# Mutating a nanobody against a DUF6795 domain-containing protein

The target, a DUF6795 domain-containing protein from Gammaproteobacteria: MSLFEPKKVCLFSAMSGVITLNGEPAKGAHVKRIVEKFYSSGHNTDETMTDDNGYFELPAVFDQSFLGKFLPGEFAIPQQVFVTYGGEEYKVWAGVKRTKDENSEARGNELVVQCKLDSEPQAIAVDRGFYYTQCSWGVETDED

The starting nanobody: EVQLVESGGGLVQAGGSLRLSCVASGITSSINRMAWYRQPPGNERDWVATIVKRLIVYADSVKGRFTVSRDNAKNTLYLQMNSLEPEDTATYYCWDLRIRIWGQGTLVTVSS

Folding the sequences together gives this model.
């Protein structure tokens, strides 16, 4: 008889990186992340601040089922990141993660991003996920 | 304990080149999450470049002239400075983004 462990899925991989505006670090920018849960209704929210380098870190967000219950259906996790800087709010990341594994947003690599607040968001498809974002992390978008 | 030691500064004529080094030492030291700064005489420290793993971001004022590289075997971060101008005169520092420590700095003077 095998022992069962709760199924643990990654809702949003650990993300670190640099935020800039017009080629300068966005120092002291407020970073707010919102990610929907998989095993229950609702969402997780966490926040951080960039340092003098425009550098920030956000930990990985996981979900798991209590009491062994699992939701039937497709894994599709809405992800959002907002940056407030200079009195303006930027939606730098709006995506749907479709793979349960950590780091699938970056094809298995650590998710390290450069987010340019003066850029237009771009659509990037990775590992069945779709990300509309002002951030880049060295992946080429999947084609159909 | 982690220490950062910069070196390679000196006096150079405008248009010249220098390569700075930042050696990280200590049990938990790493050069994966670093920054270069500079402090011109009488002024505040200015950001030069940030390095996070494979991501390197440069200040606009040095883009195309300065290049960051590293030698993981020597735990050393480099700043190659080309086409130097008198405005590049400053004490240059490296900074560890996670441990949040500065090196002692190395002085670069660019004469016209």
């Amino acid at each position: 008889m095998s022992l069962f462990e709760p199924k643990k899925v990654c809702l949003f991989s650990a993300m670190s990186g640099v935020i800039t505006l017009n080629g300068e670090p966005a120092k002291g920018a407020h970073v707010k992340r919102i990610v929907e849960k998989f095993y229950s209704s609702g969402h997780n929210t966490d926040e951080t601040m960039t340092d003098d380098n425009g550098y920030f870190e956000l930990p990985a967000v996981f979900d798991q089922s209590f009491l062994g219950k699992f939701l039937p259906g497709e894994f599709a996790i809405p992800q959002q990141v907002f940056v407030t800087y200079g009195g303006e709010e930027y939606k730098v990341w709006a995506g749907v993660k479709r793979t349960k594994d950590e780091n699938s947003e970056a094809r298995g690599n650590e998710l390290v991003v450069q987010c340019k607040l003066d850029s237009e968001p771009q659509a990037i498809a990775v590992d069945r996920g779709f990300y509309y974002t002002q951030c880049s992390w060295g992946v080429e978008t999947d084609e159909d | 304990e982690v220490q950062l030691v910069e070196s390679g500064g000196g006096l150079v004529q405008a248009g010249g080149s220098l390569r700075l080094s930042c050696v990280a030492s200590g049990i938990t030291s790493s050069i994966n999450r670093m920054a270069w700064y500079r402090q011109p005489p009488g002024n505040e420290r200015d950001w030069v470049a940030t390095i996070v793993k494979r991501l390197i971001v440069y200040a606009d004022s040095v883009k195309g002239r300065f290049t960051v590289s590293r030698d993981n075997a020597k735990n050393t971060l480099y700043l190659q400075m080309n086409s130097l101008e008198p405005e590049d005169t400053a004490t240059y520092y490296c900074w560890d983004l996670r441990i949040r420590i500065w090196g002692q700095g190395t002085l670069v003077t660019v004469s016209s």

Let's begin with the site, a stretch of strands and loops where the target's V18, Y55 and V112 lay among polar residues such as S16, N53 and Q114 and the acidic E57 and E110. The binder met it with R33 from CDR1, much of CDR2, L97 and R98 from CDR3, and the framework residues Y37 and W47.

Every structure and binding effect here was computed, and none was measured. Numbering runs sequentially along each chain and follows no antibody scheme. We'll compare each variant with its parent, the best design up to that point.

## T50S

We start in CDR2, where the binder's T50 rested against the target's V18. Changing it to serine was predicted to weaken binding greatly, and no reliable bound arrangement emerged. Serine keeps the hydroxyl but lacks a methyl group, so that bit of nonpolar bulk may have mattered. The starting design remained the parent.

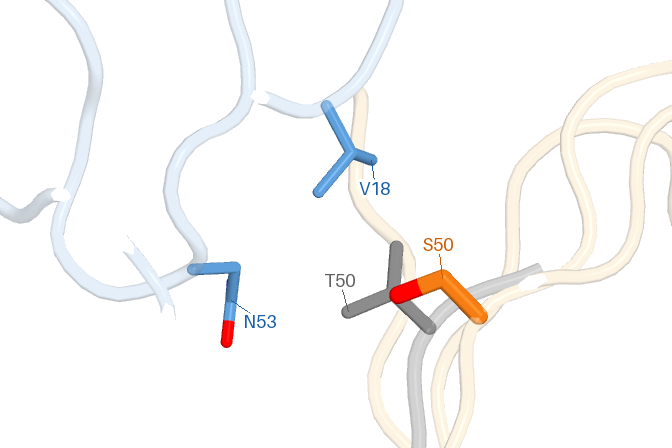
T50S, with the old side chain in gray, the new one in orange, and the target's V18 and N53 in blue. Dashes in these pictures mark polar contacts in a single prediction; the description keeps to bonds found in a majority of the models.

## S30N/K53V

The binder's S30, in CDR1, had no steady contact, while its K53, in CDR2, formed a salt bridge with the target's E110 and leaned on V112. Together, these mutations were predicted to boost binding greatly, and the variant became the parent.

N30 made no steady contact either. V53 gave up the salt bridge but stayed against V112, and the binder's L55 now reached the target's V18. A compact nonpolar residue may suit this spot, though neither mutation was tested alone.

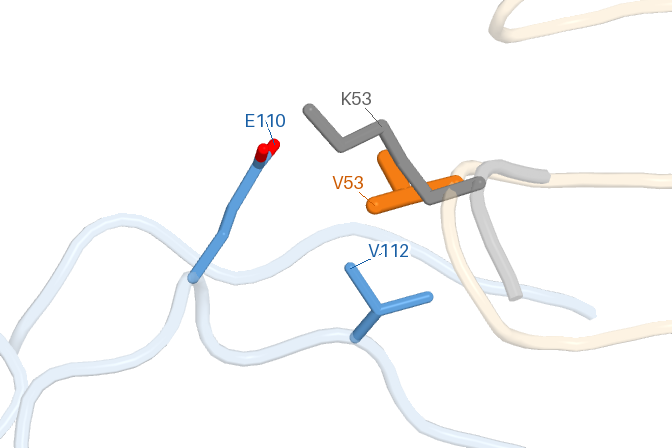
K53V beside the target's E110 and V112.

## R33S/V57A

Here the binder's R33 hydrogen-bonded to the target's S16 and Y55 and paired with E110, while V57 in CDR2 lay against the target's Q114. The predicted effect of shortening both was strongly negative. The variant could not be placed with confidence and was dropped. Losing the arginine's polar network is a plausible cause, but the smaller residue at 57 could share the blame.

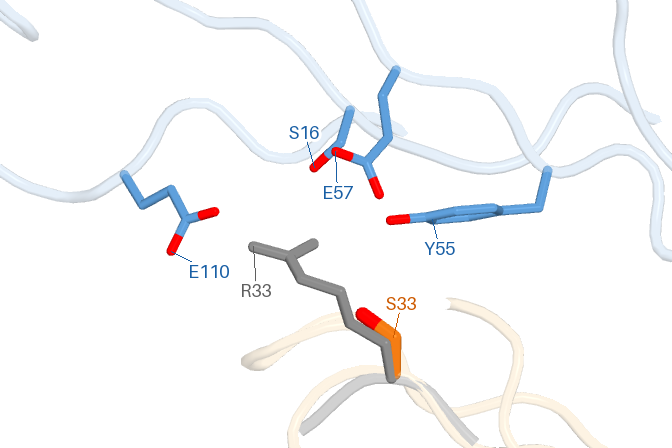
R33S, overlaid on the parent's pose, with the target's S16, Y55, E57 and E110.

## L55W

In CDR2, the binder's L55 touched the target's V18, V112 and Q114. Tryptophan was predicted to leave binding about the same, so the parent kept leucine.

Yet notice how much changed. W55 hydrogen-bonded to the backbone of the target's V112 and spread across V112, V113, Q114, S136 and W137. The binder's V52 traded the target's V112 for V18. Such rearrangements may have offset the gains, but the contacts don't settle it.

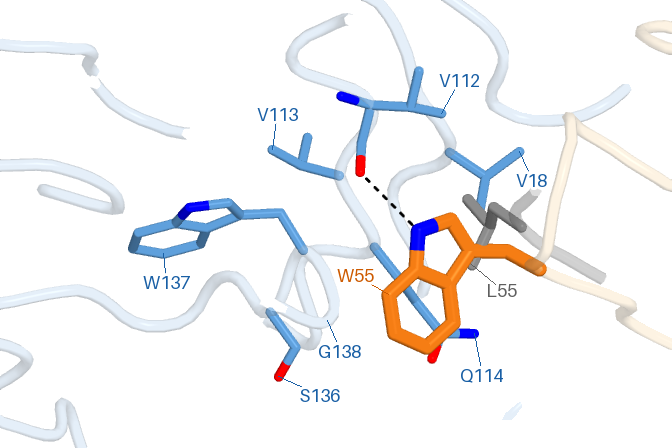
L55W among the target's V18, V112, V113, Q114, S136 and W137.

## R98F

Over in CDR3, the binder's R98 lay against the target's E57 and formed a salt bridge with it. Phenylalanine was expected to hurt badly and was not kept. The ring only grazed E57, and the likely cost was the loss of a positive partner for that carboxylate.

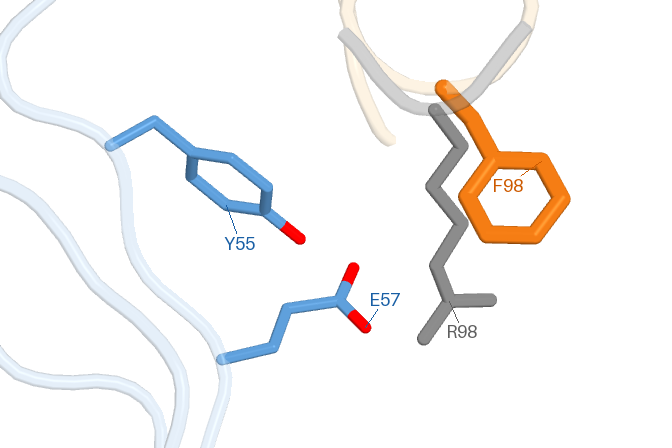
R98F near the target's Y55 and E57.

## R33W

Now back to the binder's R33 and its links to the target's S16, Y55 and E110. Tryptophan was predicted to diminish binding sharply, so arginine stayed. W33 touched Y55 and hydrogen-bonded to it, but the S16 bond and E110 salt bridge disappeared, and the binder's R98 lost its packing against the target's E57. Aromatic contact apparently could not replace arginine's charge and hydrogen bonding.

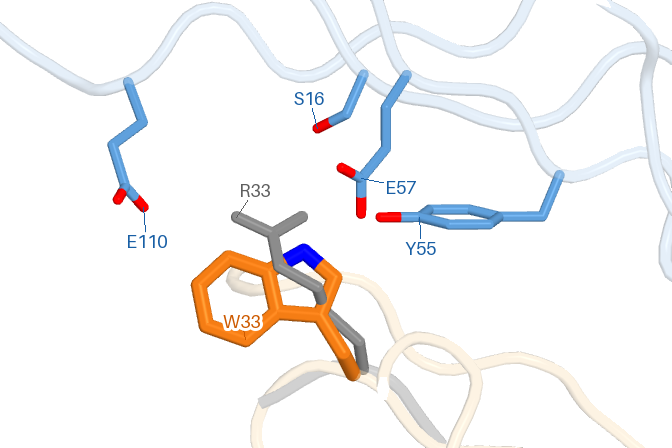
R33W with the target's S16, Y55, E57 and E110.

## T28G/R54K/L55W/I99A

The binder's T28 in CDR1 and I99 in CDR3 had no lasting contacts. In CDR2, R54 hydrogen-bonded to the backbone of the target's E110, and L55 sat on the target's V18, V112 and Q114. The combination was predicted to strengthen binding, and all four mutations were carried forward.

K54 bonded instead to the backbone of the target's W137. W55 again bonded to the V112 backbone and covered V112 through Q114, S136 and W137, while the binder's V57 reached the target's T20. Since L55W alone had been neutral, K54 and W55 may have cooperated around W137, though the other mutations could also have contributed.

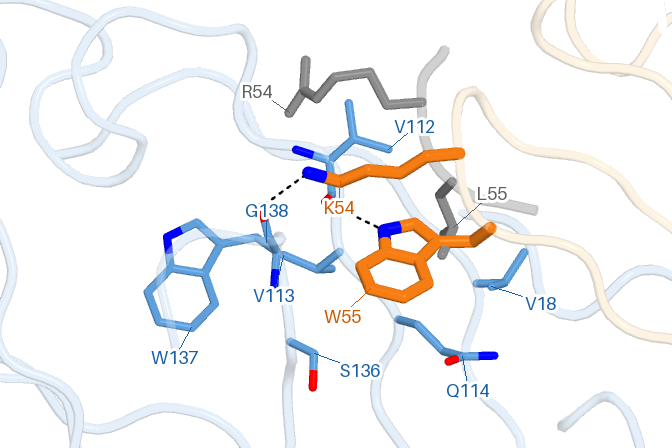
L55W and R54K with the target's V18, V112, V113, Q114, S136 and W137.

## V57E

In this parent, the binder's V57 rested on the target's T20. The predicted effect of glutamate was strongly negative, and valine was retained. The new side chain still touched T20 and even hydrogen-bonded to the target's Q114, so the contacts don't explain the loss. Perhaps drawing a charge partly out of water cost more than the bond returned.

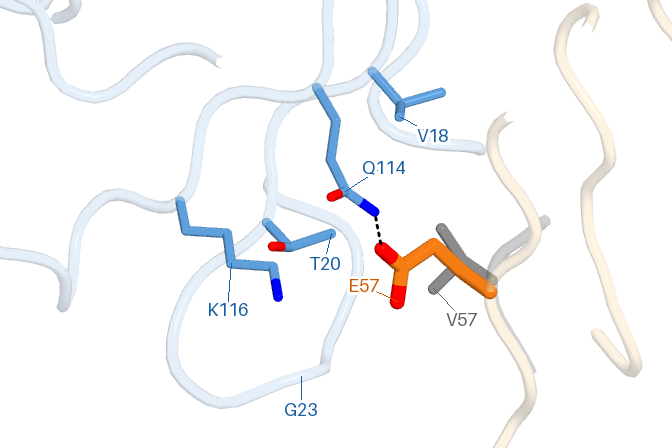
V57E near the target's V18, T20, G23, Q114 and K116.

## T50V

By now, the binder's T50 was hydrogen-bonding to the target's N53. Valine, similar in shape with a methyl in place of the hydroxyl, was expected to help, and this variant became the parent.

V50 nestled against N53 without the bond, and the binder's V52 gained contact with the target's G17. Recall the serine result: together they suggest that branched, nonpolar bulk mattered more here than a hydroxyl.

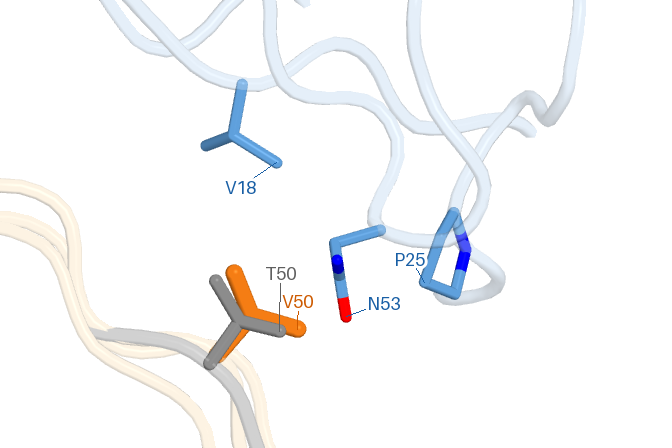
T50V with the target's V18, P25 and N53.

## R33N

The binder's R33 still held the target's S16, Y55 and E110 through polar contacts, and it also lay against Y55. Asparagine was predicted to weaken binding greatly and was discarded. Of those interactions, only the packing against Y55 survived. Polarity alone seemed insufficient without arginine's reach and charge.

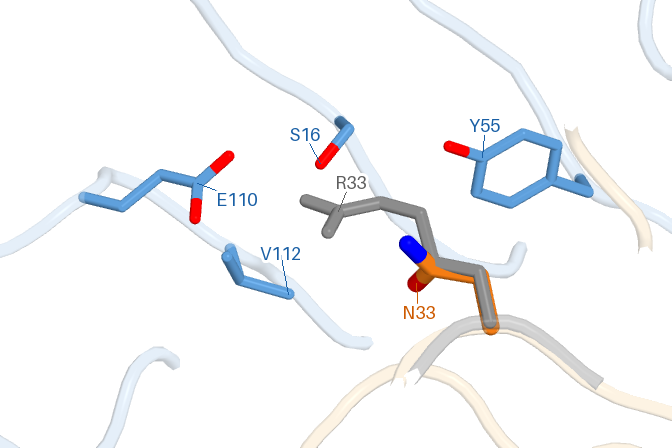
R33N beside the target's S16, Y55, E110 and V112.

## W55L

This reversion removed the binder's indole, which had bonded to the target's V112 backbone and stretched to S136 and W137. It was predicted to diminish binding, so W55 stayed.

Leucine returned to the target's V18, V112 and Q114 without the hydrogen bond, and the binder's V52 left the target's G17 and V18 for V112. Tryptophan's broader contact probably paid off in this parent, while its earlier neutral result suggests that the benefit depended on the surrounding sequence.

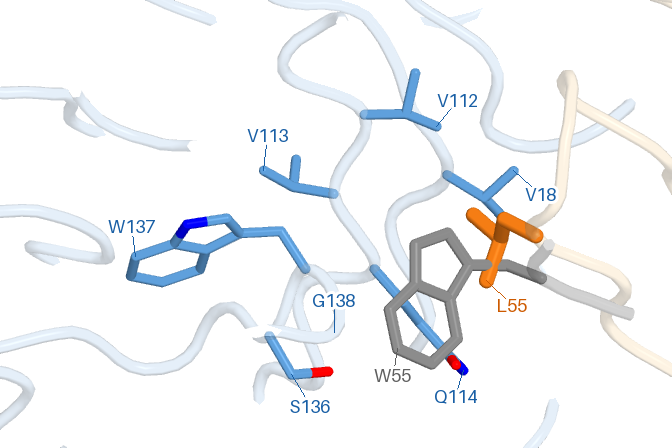
W55L among the target's V18, V112, V113, Q114, S136 and W137.

## R33P

Next, proline replaced the binder's R33, the partner of the target's S16, Y55 and E110. This was expected to hurt severely, and the parent stood. No dependable complex was obtained. Proline cannot supply arginine's polar interactions, and it may also have distorted the backbone of CDR1.

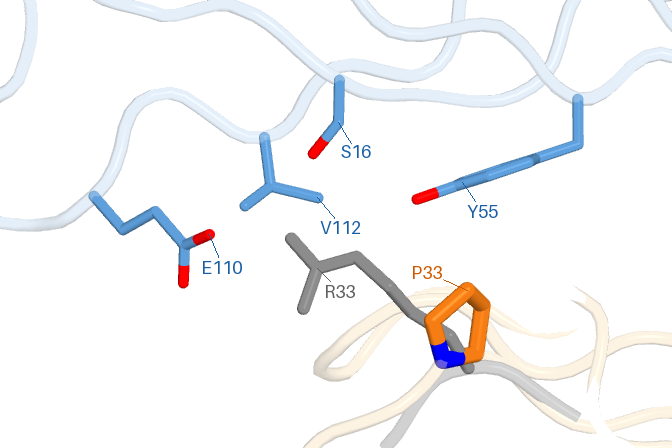
R33P, overlaid on the parent's pose, with the target's S16, Y55, E110 and V112.

## W95Y

The binder's W95, in CDR3, only brushed the target's N53. The predicted effect of tyrosine was neutral, and the mutation was not adopted. Y95 touched N53 just as lightly, while the binder's R98 picked up contact with the target's Y55. Either aromatic residue seemed acceptable at so marginal a contact.

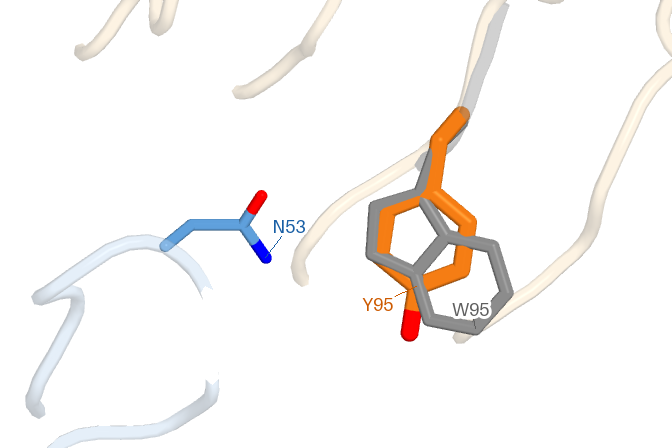
W95Y near the target's N53.

## V53G

The binder's V53 sat against the target's V112. Removing its side chain was predicted to weaken binding greatly, so valine remained. Glycine hardly reached V112, and the binder's K54 lost its bond to the target's W137 backbone. A new salt bridge from the binder's R98 to the target's E110 did not compensate. Glycine probably both removed packing and loosened CDR2.

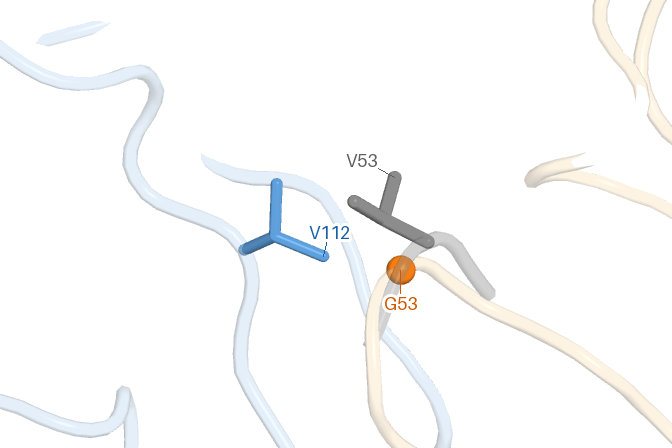
V53G beside the target's V112.

## V50T/V52Y

Within CDR2, the binder's V50 touched the target's N53, and V52 fitted against the target's G17, V18 and Y55. The pair of mutations had a strongly negative predicted effect and was rejected, with no trustworthy pose to inspect. Threonine undid an earlier gain but had been compatible with a bound pose before, so crowding by tyrosine is a reasonable suspicion, although V52Y was never tested alone.

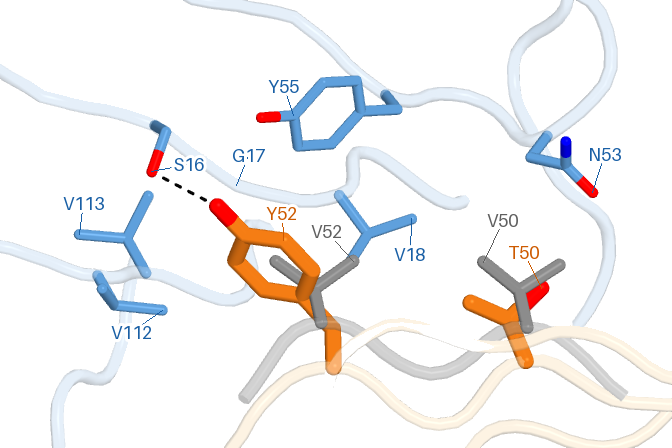
V52Y and V50T with the target's S16, G17, V18, N53, Y55, V112 and V113.

## T28G/S30N/T50V/K53V/R54K/L55W/I99A

That brings us to the best design overall, the parent established by T50V. Its interface was modelled with confidence, and it was predicted to bind far better than the starting nanobody.

Its sequence: EVQLVESGGGLVQAGGSLRLSCVASGIGSNINRMAWYRQPPGNERDWVAVIVVKWIVYADSVKGRFTVSRDNAKNTLYLQMNSLEPEDTATYYCWDLRARIWGQGTLVTVSS

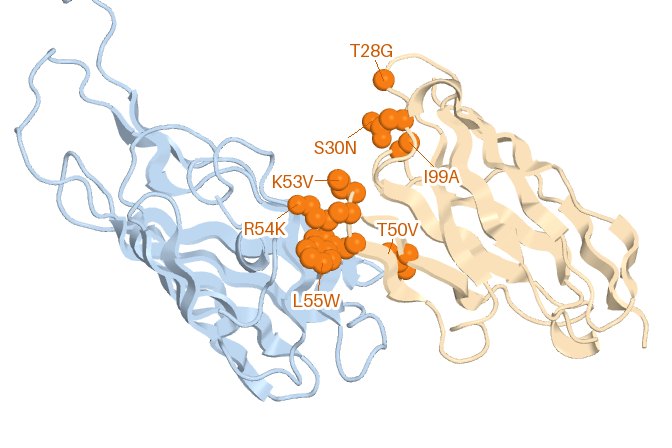
The whole final complex, with the target in pale blue, the binder in pale orange, and side chains that differ from the start as orange spheres.

So what does this target want? The predictions favored arginine at binder position 33, reaching the target's S16, Y55 and E110, and another at 98, pairing with the target's E57. They favored compact nonpolar side chains along CDR2, where valines at 50, 52, 53 and 57 covered the target's G17, V18, T20, N53, Y55 and V112. Tryptophan at binder position 55 added a backbone hydrogen bond and broad packing, and it was preferred in the later sequence that included K54. The binder's Y37, W47 and L97 also lined the interface but were never varied.

The predictions argued against replacing either arginine, shrinking binder position 50 or 53 to serine or glycine respectively, or placing glutamate at 57, and, less certainly, against a bulky ring at 52. They also gave no reason to chase every hydrogen bond or salt bridge: at binder positions 50 and 57, valine was favored over a side chain that made an extra polar contact.